Side-chain changes in a nanobody modelled against a cyclophilin-like domain

The target is a cyclophilin TM1367-like domain-containing protein from Desulfarculaceae, and the sequence used may represent only one of its domains.

Target sequence: MPTPVRLVIEGLELLGHLDESPAGRALAVRLPLAWSAQRWGREYYGPLDQPVGEPAGEGRQEMAVGELAYHPESGLLCLFFGPTPMSRGDEPRAAFPVLPVGKLEGDWEALAALGPQAEGRLEAR

The binder is a nanobody of 114 residues, with this starting sequence: DVQLQESGGGLVQAGGSLRLSCAASGSLSSFNVVGWWRQAPGKEREFVARITKDGDIKLADSVKGRFTISIDSAENTLALQMNRLKPEDTAVYYCFAFRYRQYWGQGTQVTVSS

In silico complex, binder last:
Amino acid sequence: MPTPVRLVIEGLELLGHLDESPAGRALAVRLPLAWSAQRWGREYYGPLDQPVGEPAGEGRQEMAVGELAYHPESGLLCLFFGPTPMSRGDEPRAAFPVLPVGKLEGDWEALAALGPQAEGRLEAR
Amino acid sequence: DVQLQESGGGLVQAGGSLRLSCAASGSLSSFNVVGWWRQAPGKEREFVARITKDGDIKLADSVKGRFTISIDSAENTLALQMNRLKPEDTAVYYCFAFRYRQYWGQGTQVTVSS
């Protein structure tokens, strides 16, 4: 079963789910998680307040708007909501392969209006 | 820890050229992407150009046809050749690299007089 979640980031609320992948499940059992994110194009990325191990999975670089991903080697949670400096066109694109873990919906322009650093919290709902 | 150091900035007349260099304390080939951003007074830092590890080059529309980005593997430096400079190119230019986190140089001033 996908885990329903919310991400609260600088007063914005984005709703969605963590998927049933090993990485998605690894995050779900540790909710709630604090997240210290930096801006990189139309992506926020950064460490969680707890590592979630080295879950199995196939990584990819091409992502979708609203997609959450996790990079085990660095402990980074990534939220993509548009092109990044790595993009070749309009697609969200990670700098290196990341494990997709879920998807959020929300006001992407409000998210884009936040600053170069943001504090967030991923919670079960 | 990785250190990036820019050089080659200065004052130049409109229509002139400058070549910026960025030296890295670690191998530039170890980064997923390297590039240049700039920040004009009173403006947000903006993208100029980047090269990915796979060699894909992207330039901002405002500099296409005038700027060229390259890596010198032998000297482990990132370069930005800037031709046909305009007053609008006046900014502090930052060398940038990404692997797991963002690395930024201290910046080098480019001033283009009319």

Both chains are numbered sequentially, without an antibody numbering scheme. The site on the target combines strand residues, including Q38, W40, Y45, H71 and L76, with loop residues, including E73, S74, P85 to R88, A95 and F96. In the starting design, the binder's CDR3 lies against the aromatic residues, its CDR2 meets the stretch from P85 to R88, and its CDR1 touches both regions. All structures and outcomes described here come from computation, and none has been measured. Each trial is compared with the parent, the best design up to that point.

Trial 1, F96Y+F98W, is predicted to be deleterious. In the parent, both of these CDR3 phenylalanines rest on target W40, and F98 also meets target Y45, A95 and F96. The variant has no reliable pose. The added hydroxyl or the larger ring may crowd this surface, but the two effects cannot be separated.

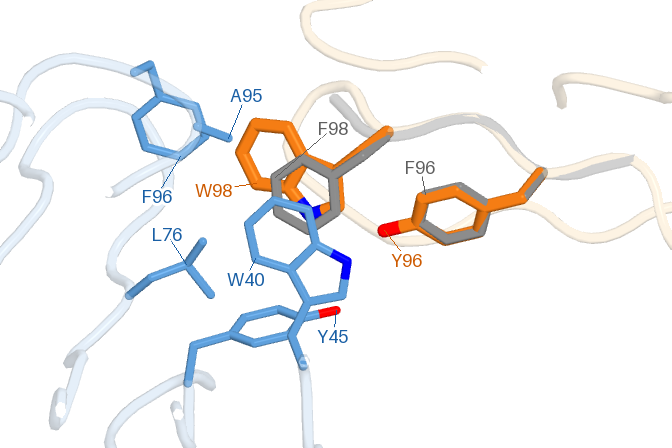
F96Y+F98W is laid onto the parent's pose near target W40, Y45 and F96, with old side chains gray, new ones orange and target residues blue. Dashes in these pictures mark polar contacts in a single prediction; only those that persist from model to model count as bonds in the text.

In trial 2, T52I lowers predicted affinity. The parent's CDR2 threonine sits against target M86. Isoleucine might seem a natural partner for methionine, but the model cannot place the variant with confidence, perhaps because there is little room for a larger side chain.

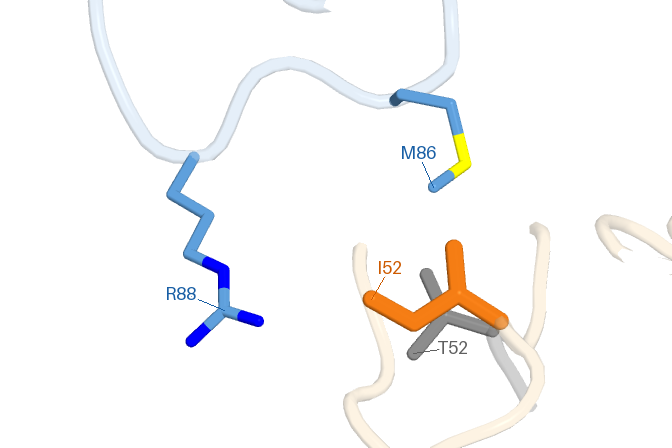
T52I is shown with target M86 and R88.

Trial 3, D54M, also scores below the parent. This CDR2 aspartate forms a salt bridge with target R88, which a neutral methionine cannot supply. The variant's pose is uncertain, but loss of the charge pair is a plausible cause.

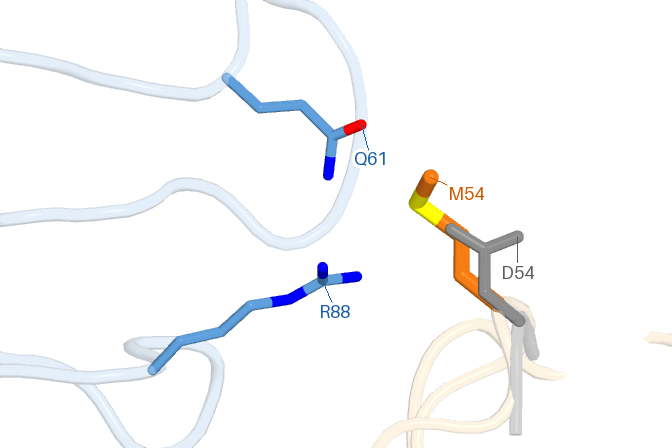
D54M is laid onto the parent's pose beside target Q61 and R88.

With N32Q+T52D in trial 4, the modelled interaction gets weaker. N32, in CDR1, originally lies against target A95 and F96. The changes lengthen that side chain and put a charge where T52 met the nonpolar M86. Either could be unfavorable, and no dependable pose emerges to distinguish them.

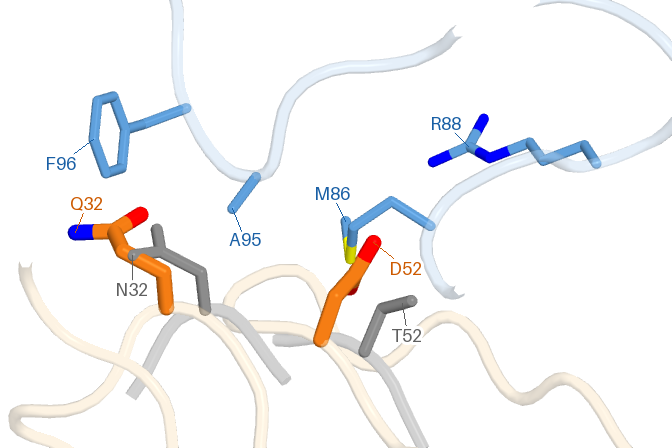
N32Q+T52D is shown with target M86, R88, A95 and F96.

Trial 5 introduces D56E+F98G, and predicted affinity decreases. Glutamate keeps the charge of the CDR2 aspartate next to target R88, whereas glycine removes the ring that lay among the target's aromatics. Lost packing could explain the result, although the complex is poorly defined and neither change is tested alone.

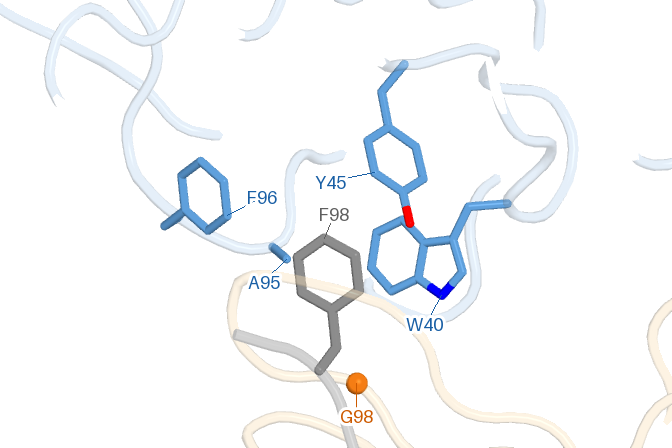
F98G is shown with target W40, Y45, A95 and F96.

N32I+K58S, in trial 6, scores below the parent. It puts a branched hydrocarbon at the position facing target A95 and F96, and shortens a CDR2 lysine that only grazes target S87 and G89. With no trustworthy pose, the cause remains open, and the starting design is still the parent.

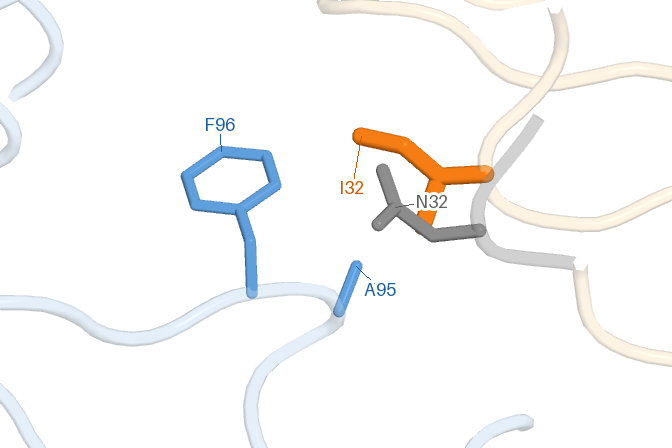
N32I is shown with target A95 and F96.

Trial 7, T52G+F98L+Y100W, is predicted to be beneficial. Glycine leaves little contact with target M86, and leucine keeps target W40 and F96 while giving up Y45 and A95. W100 covers target H71, S74 and F96, as the tyrosine did, and its backbone now forms a hydrogen bond to Y45. Elsewhere, binder R50 gains contact with M86 and Q102 with Q38, while the R50 bond to S87, the Q102 backbone bond to Y45 and the D56 contact with R88 disappear. A smaller residue at 98 may suit a broader ring at 100, but the gain belongs to the whole set, which is carried forward.

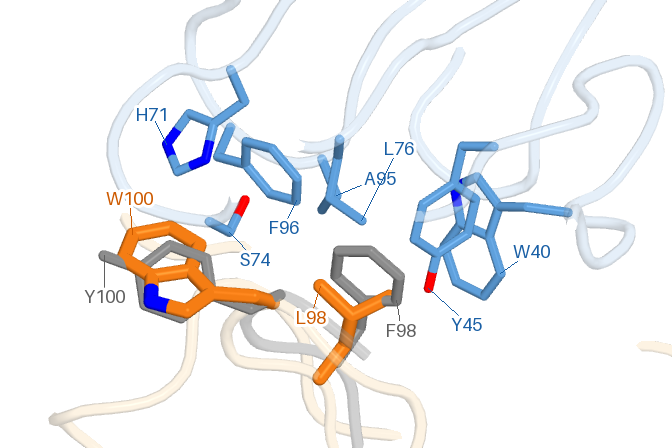
F98L and Y100W are shown with target W40, Y45, H71, S74 and F96.

In trial 8, F96Y+Q102R makes predicted affinity fall sharply. The parent's Q102, in CDR3, forms hydrogen bonds with target Q38 and the backbone of R39. Arginine is longer and charged and may not reproduce that geometry, while tyrosine again adds a hydroxyl near target W40. The variant cannot be placed reliably, so either change could be responsible.

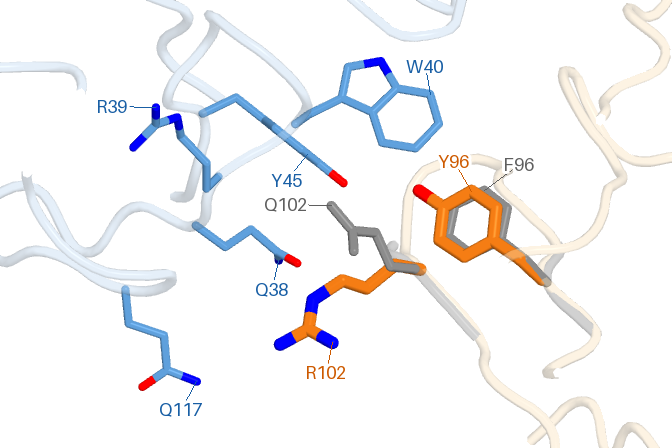
F96Y+Q102R is laid onto the parent's pose near target Q38, R39, W40 and Y45.

Trial 9, V33I+R50I, gives a weaker modelled interaction. In CDR1, I33 keeps the valine's contacts with target W40 and A95 and also reaches M86. In CDR2, I50 still touches M86 but lacks the arginine's hydrogen bonds to the backbone of P85 and M86. Binder K58 gains a bond to the P85 backbone, yet L98 and W100 both lose target F96, and W100 loses H71. The cost may therefore lie in a displaced CDR3.

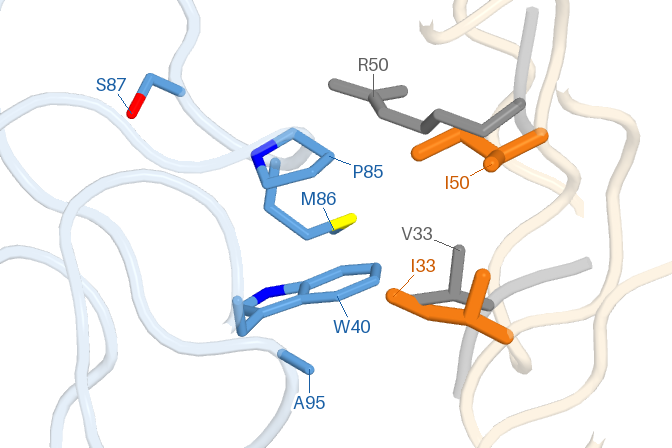
V33I+R50I is shown with target W40, P85, M86 and A95.

For R50P in trial 10, predicted affinity increases. Proline gives up the same hydrogen bonds and lies against target P85 instead of M86, while binder F96 loses contact with W40. Those bonds are evidently dispensable in the model. A compact ring may fit well against the target's proline, although the contacts do not fully explain the gain. This variant becomes the parent.

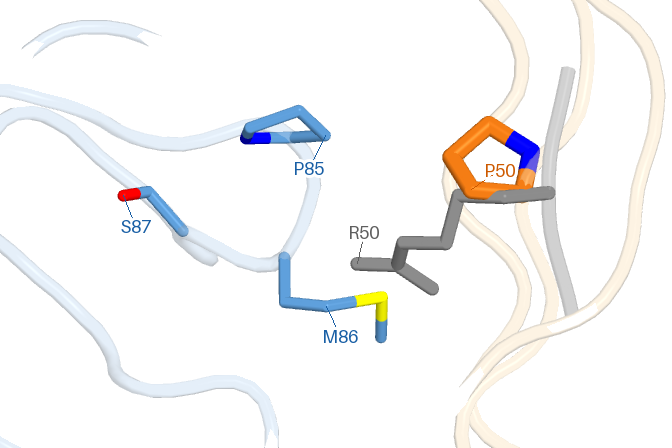
R50P is shown with target P85, M86 and S87.

Trial 11, N32W+I51F+Q102W, scores far below the new parent. Large aromatics replace N32 beside target F96, the CDR2 residue I51 at the fringe of M86, and Q102 beside Q38 and R39. No convincing pose results. Crowding and loss of the glutamine's bond to the R39 backbone are both possible causes.

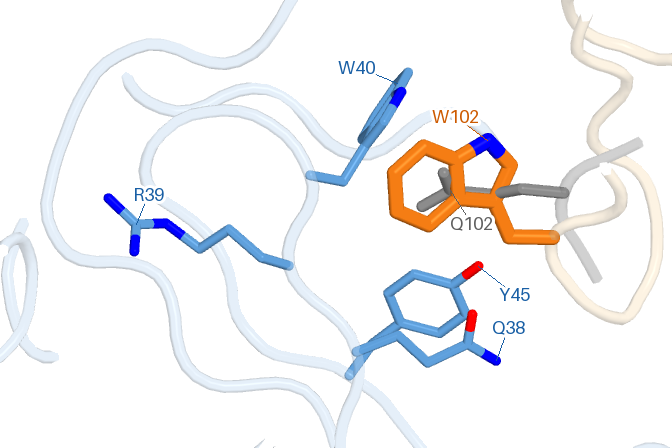
Q102W is shown with target Q38, R39, W40 and Y45.

L98F, in trial 12, is predicted to be strongly deleterious. It restores the starting residue where leucine contacts target W40 and F96, and the complex becomes uncertain. A ring that was accommodated in the starting design thus seems to suit the altered binder poorly, possibly because W100 is now nearby.

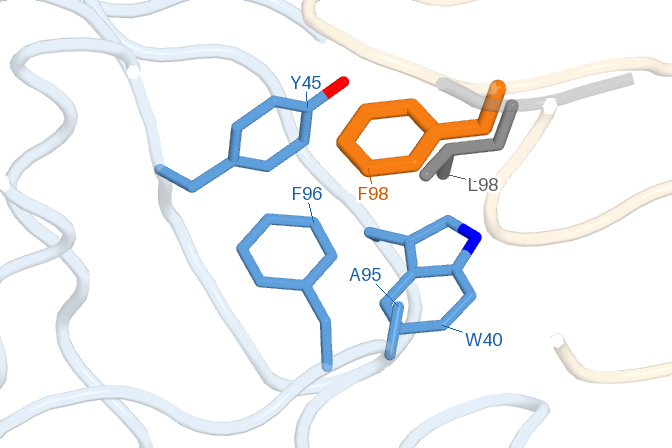
L98F is shown with target W40, Y45, A95 and F96.

With L98K+R101I in trial 13, predicted affinity is much higher. K98 keeps target W40, exchanges target F96 for A95 and forms a hydrogen bond to Y45. Lysine can lay its hydrocarbon stem along a ring while offering a polar tip. In CDR3, R101 had no persistent contact, whereas I101 settles against target Y45 and L76, a suitably hydrophobic surface. Binder F96 regains W40, W100 reaches E73, and the backbone bond to Y45 passes from W100 to Q102. Both changes are retained.

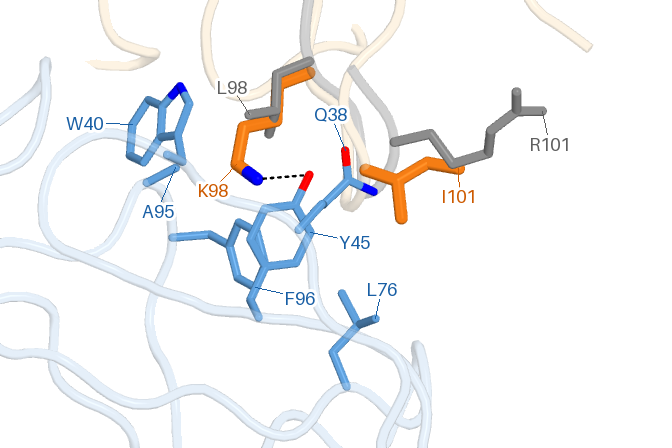
L98K+R101I is shown with target W40, Y45, L76 and A95.

In trial 14, K98F makes the modelled interaction much weaker. Phenylalanine touches target Y45, A95 and F96, but leaves W40 and cannot form the hydrogen bond to Y45. Binder F96 also loses W40, W100 loses E73, and K58 loses a bond to the T84 backbone. This single change supports lysine over phenylalanine here, perhaps because the rigid ring shifts the surrounding interface.

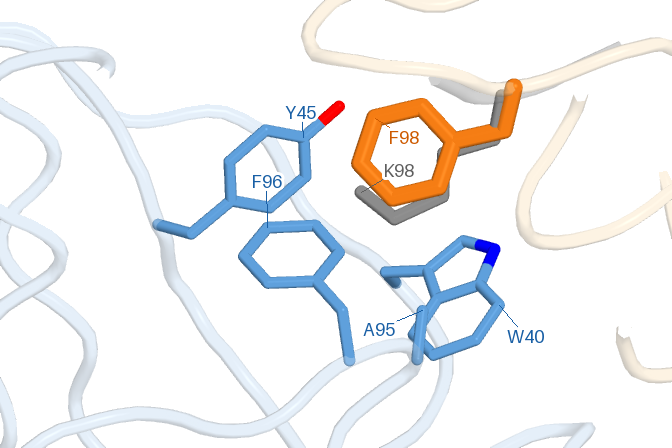
K98F is shown with target W40, Y45, A95 and F96.

Trial 15 combines N32Y+K98I+I101L, and predicted affinity is far lower. Y32 meets target F96 just as asparagine did. I98 contacts target W40, A95 and F96 without the lysine's hydrogen bond, and L101 turns to Q38 in place of Y45 and L76. New contacts from binder F47, K58 and the W100 backbone accompany the loss of W37 on P85, K58 on T84 and W100 on E73. Weaker side-chain engagement of Y45 is a reasonable but unisolated explanation.

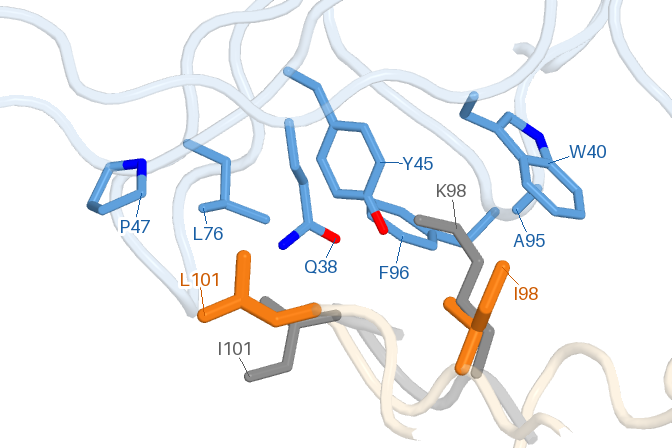
K98I and I101L are shown with target Q38, W40, Y45 and L76.

W100Y+Q102F, in trial 16, scores far below the parent. Y100 keeps target H71, S74 and F96 and forms a hydrogen bond to E73. F102 retains W40 and the backbone bond to Y45, but loses the glutamine's bond to Q38 and its packing against Y45. Binder F47 gains W40, while W37 and K58 again lose P85 and T84. The new bond to E73 apparently does not offset these losses.

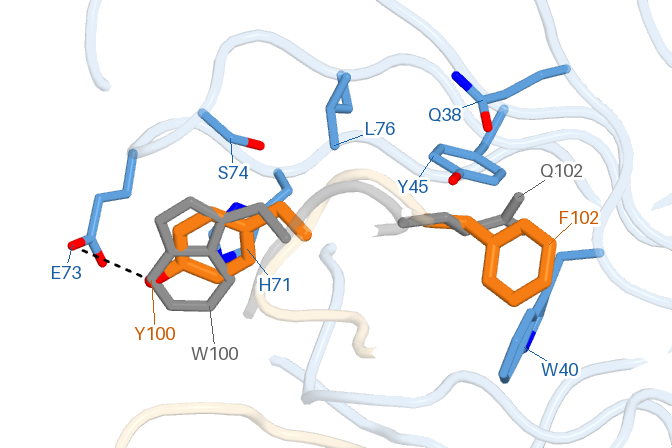
W100Y+Q102F is shown with target Q38, W40, Y45, H71 and E73.

The best design is therefore that of trial 13, which carries R50P+T52G+F98K+Y100W+R101I. It scores far above the starting design, and its interface is predicted with confidence.

Final sequence: DVQLQESGGGLVQAGGSLRLSCAASGSLSSFNVVGWWRQAPGKEREFVAPIGKDGDIKLADSVKGRFTISIDSAENTLALQMNRLKPEDTAVYYCFAKRWIQYWGQGTQVTVSS

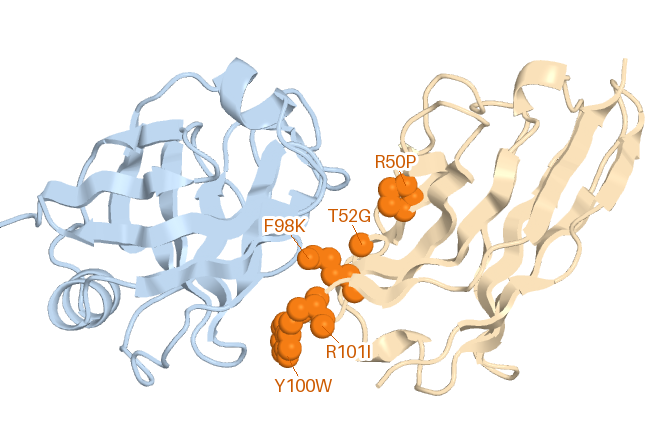
The final complex is shown with the target pale blue, the binder pale orange and side chains that differ from the start as orange spheres.

The predictions favor a binder whose CDR3 surrounds target W40 and Y45 with a mixture of nonpolar and polar groups. This means phenylalanine at 96 against W40, lysine at 98 touching W40 and bonding to Y45, isoleucine at 101 against Y45 and L76, and glutamine at 102 bonding to Q38. Tryptophan at 100 covers target H71, E73, S74 and F96. Most of these preferences rest on combined changes.

Along the target's loop from P85 to R88, the predictions favor compact residues at binder positions 50 and 52, with framework W37 and F47 against P85. K58 bonds to the target backbone, and D54 and D56 form salt bridges with R88. The changes to avoid are isoleucine at 52, methionine in place of the acid at 54, and phenylalanine at 98 once the surrounding changes are present. Replacing N32, F96 or Q102 also warrants caution, since every combination that does so is predicted to bind more weakly.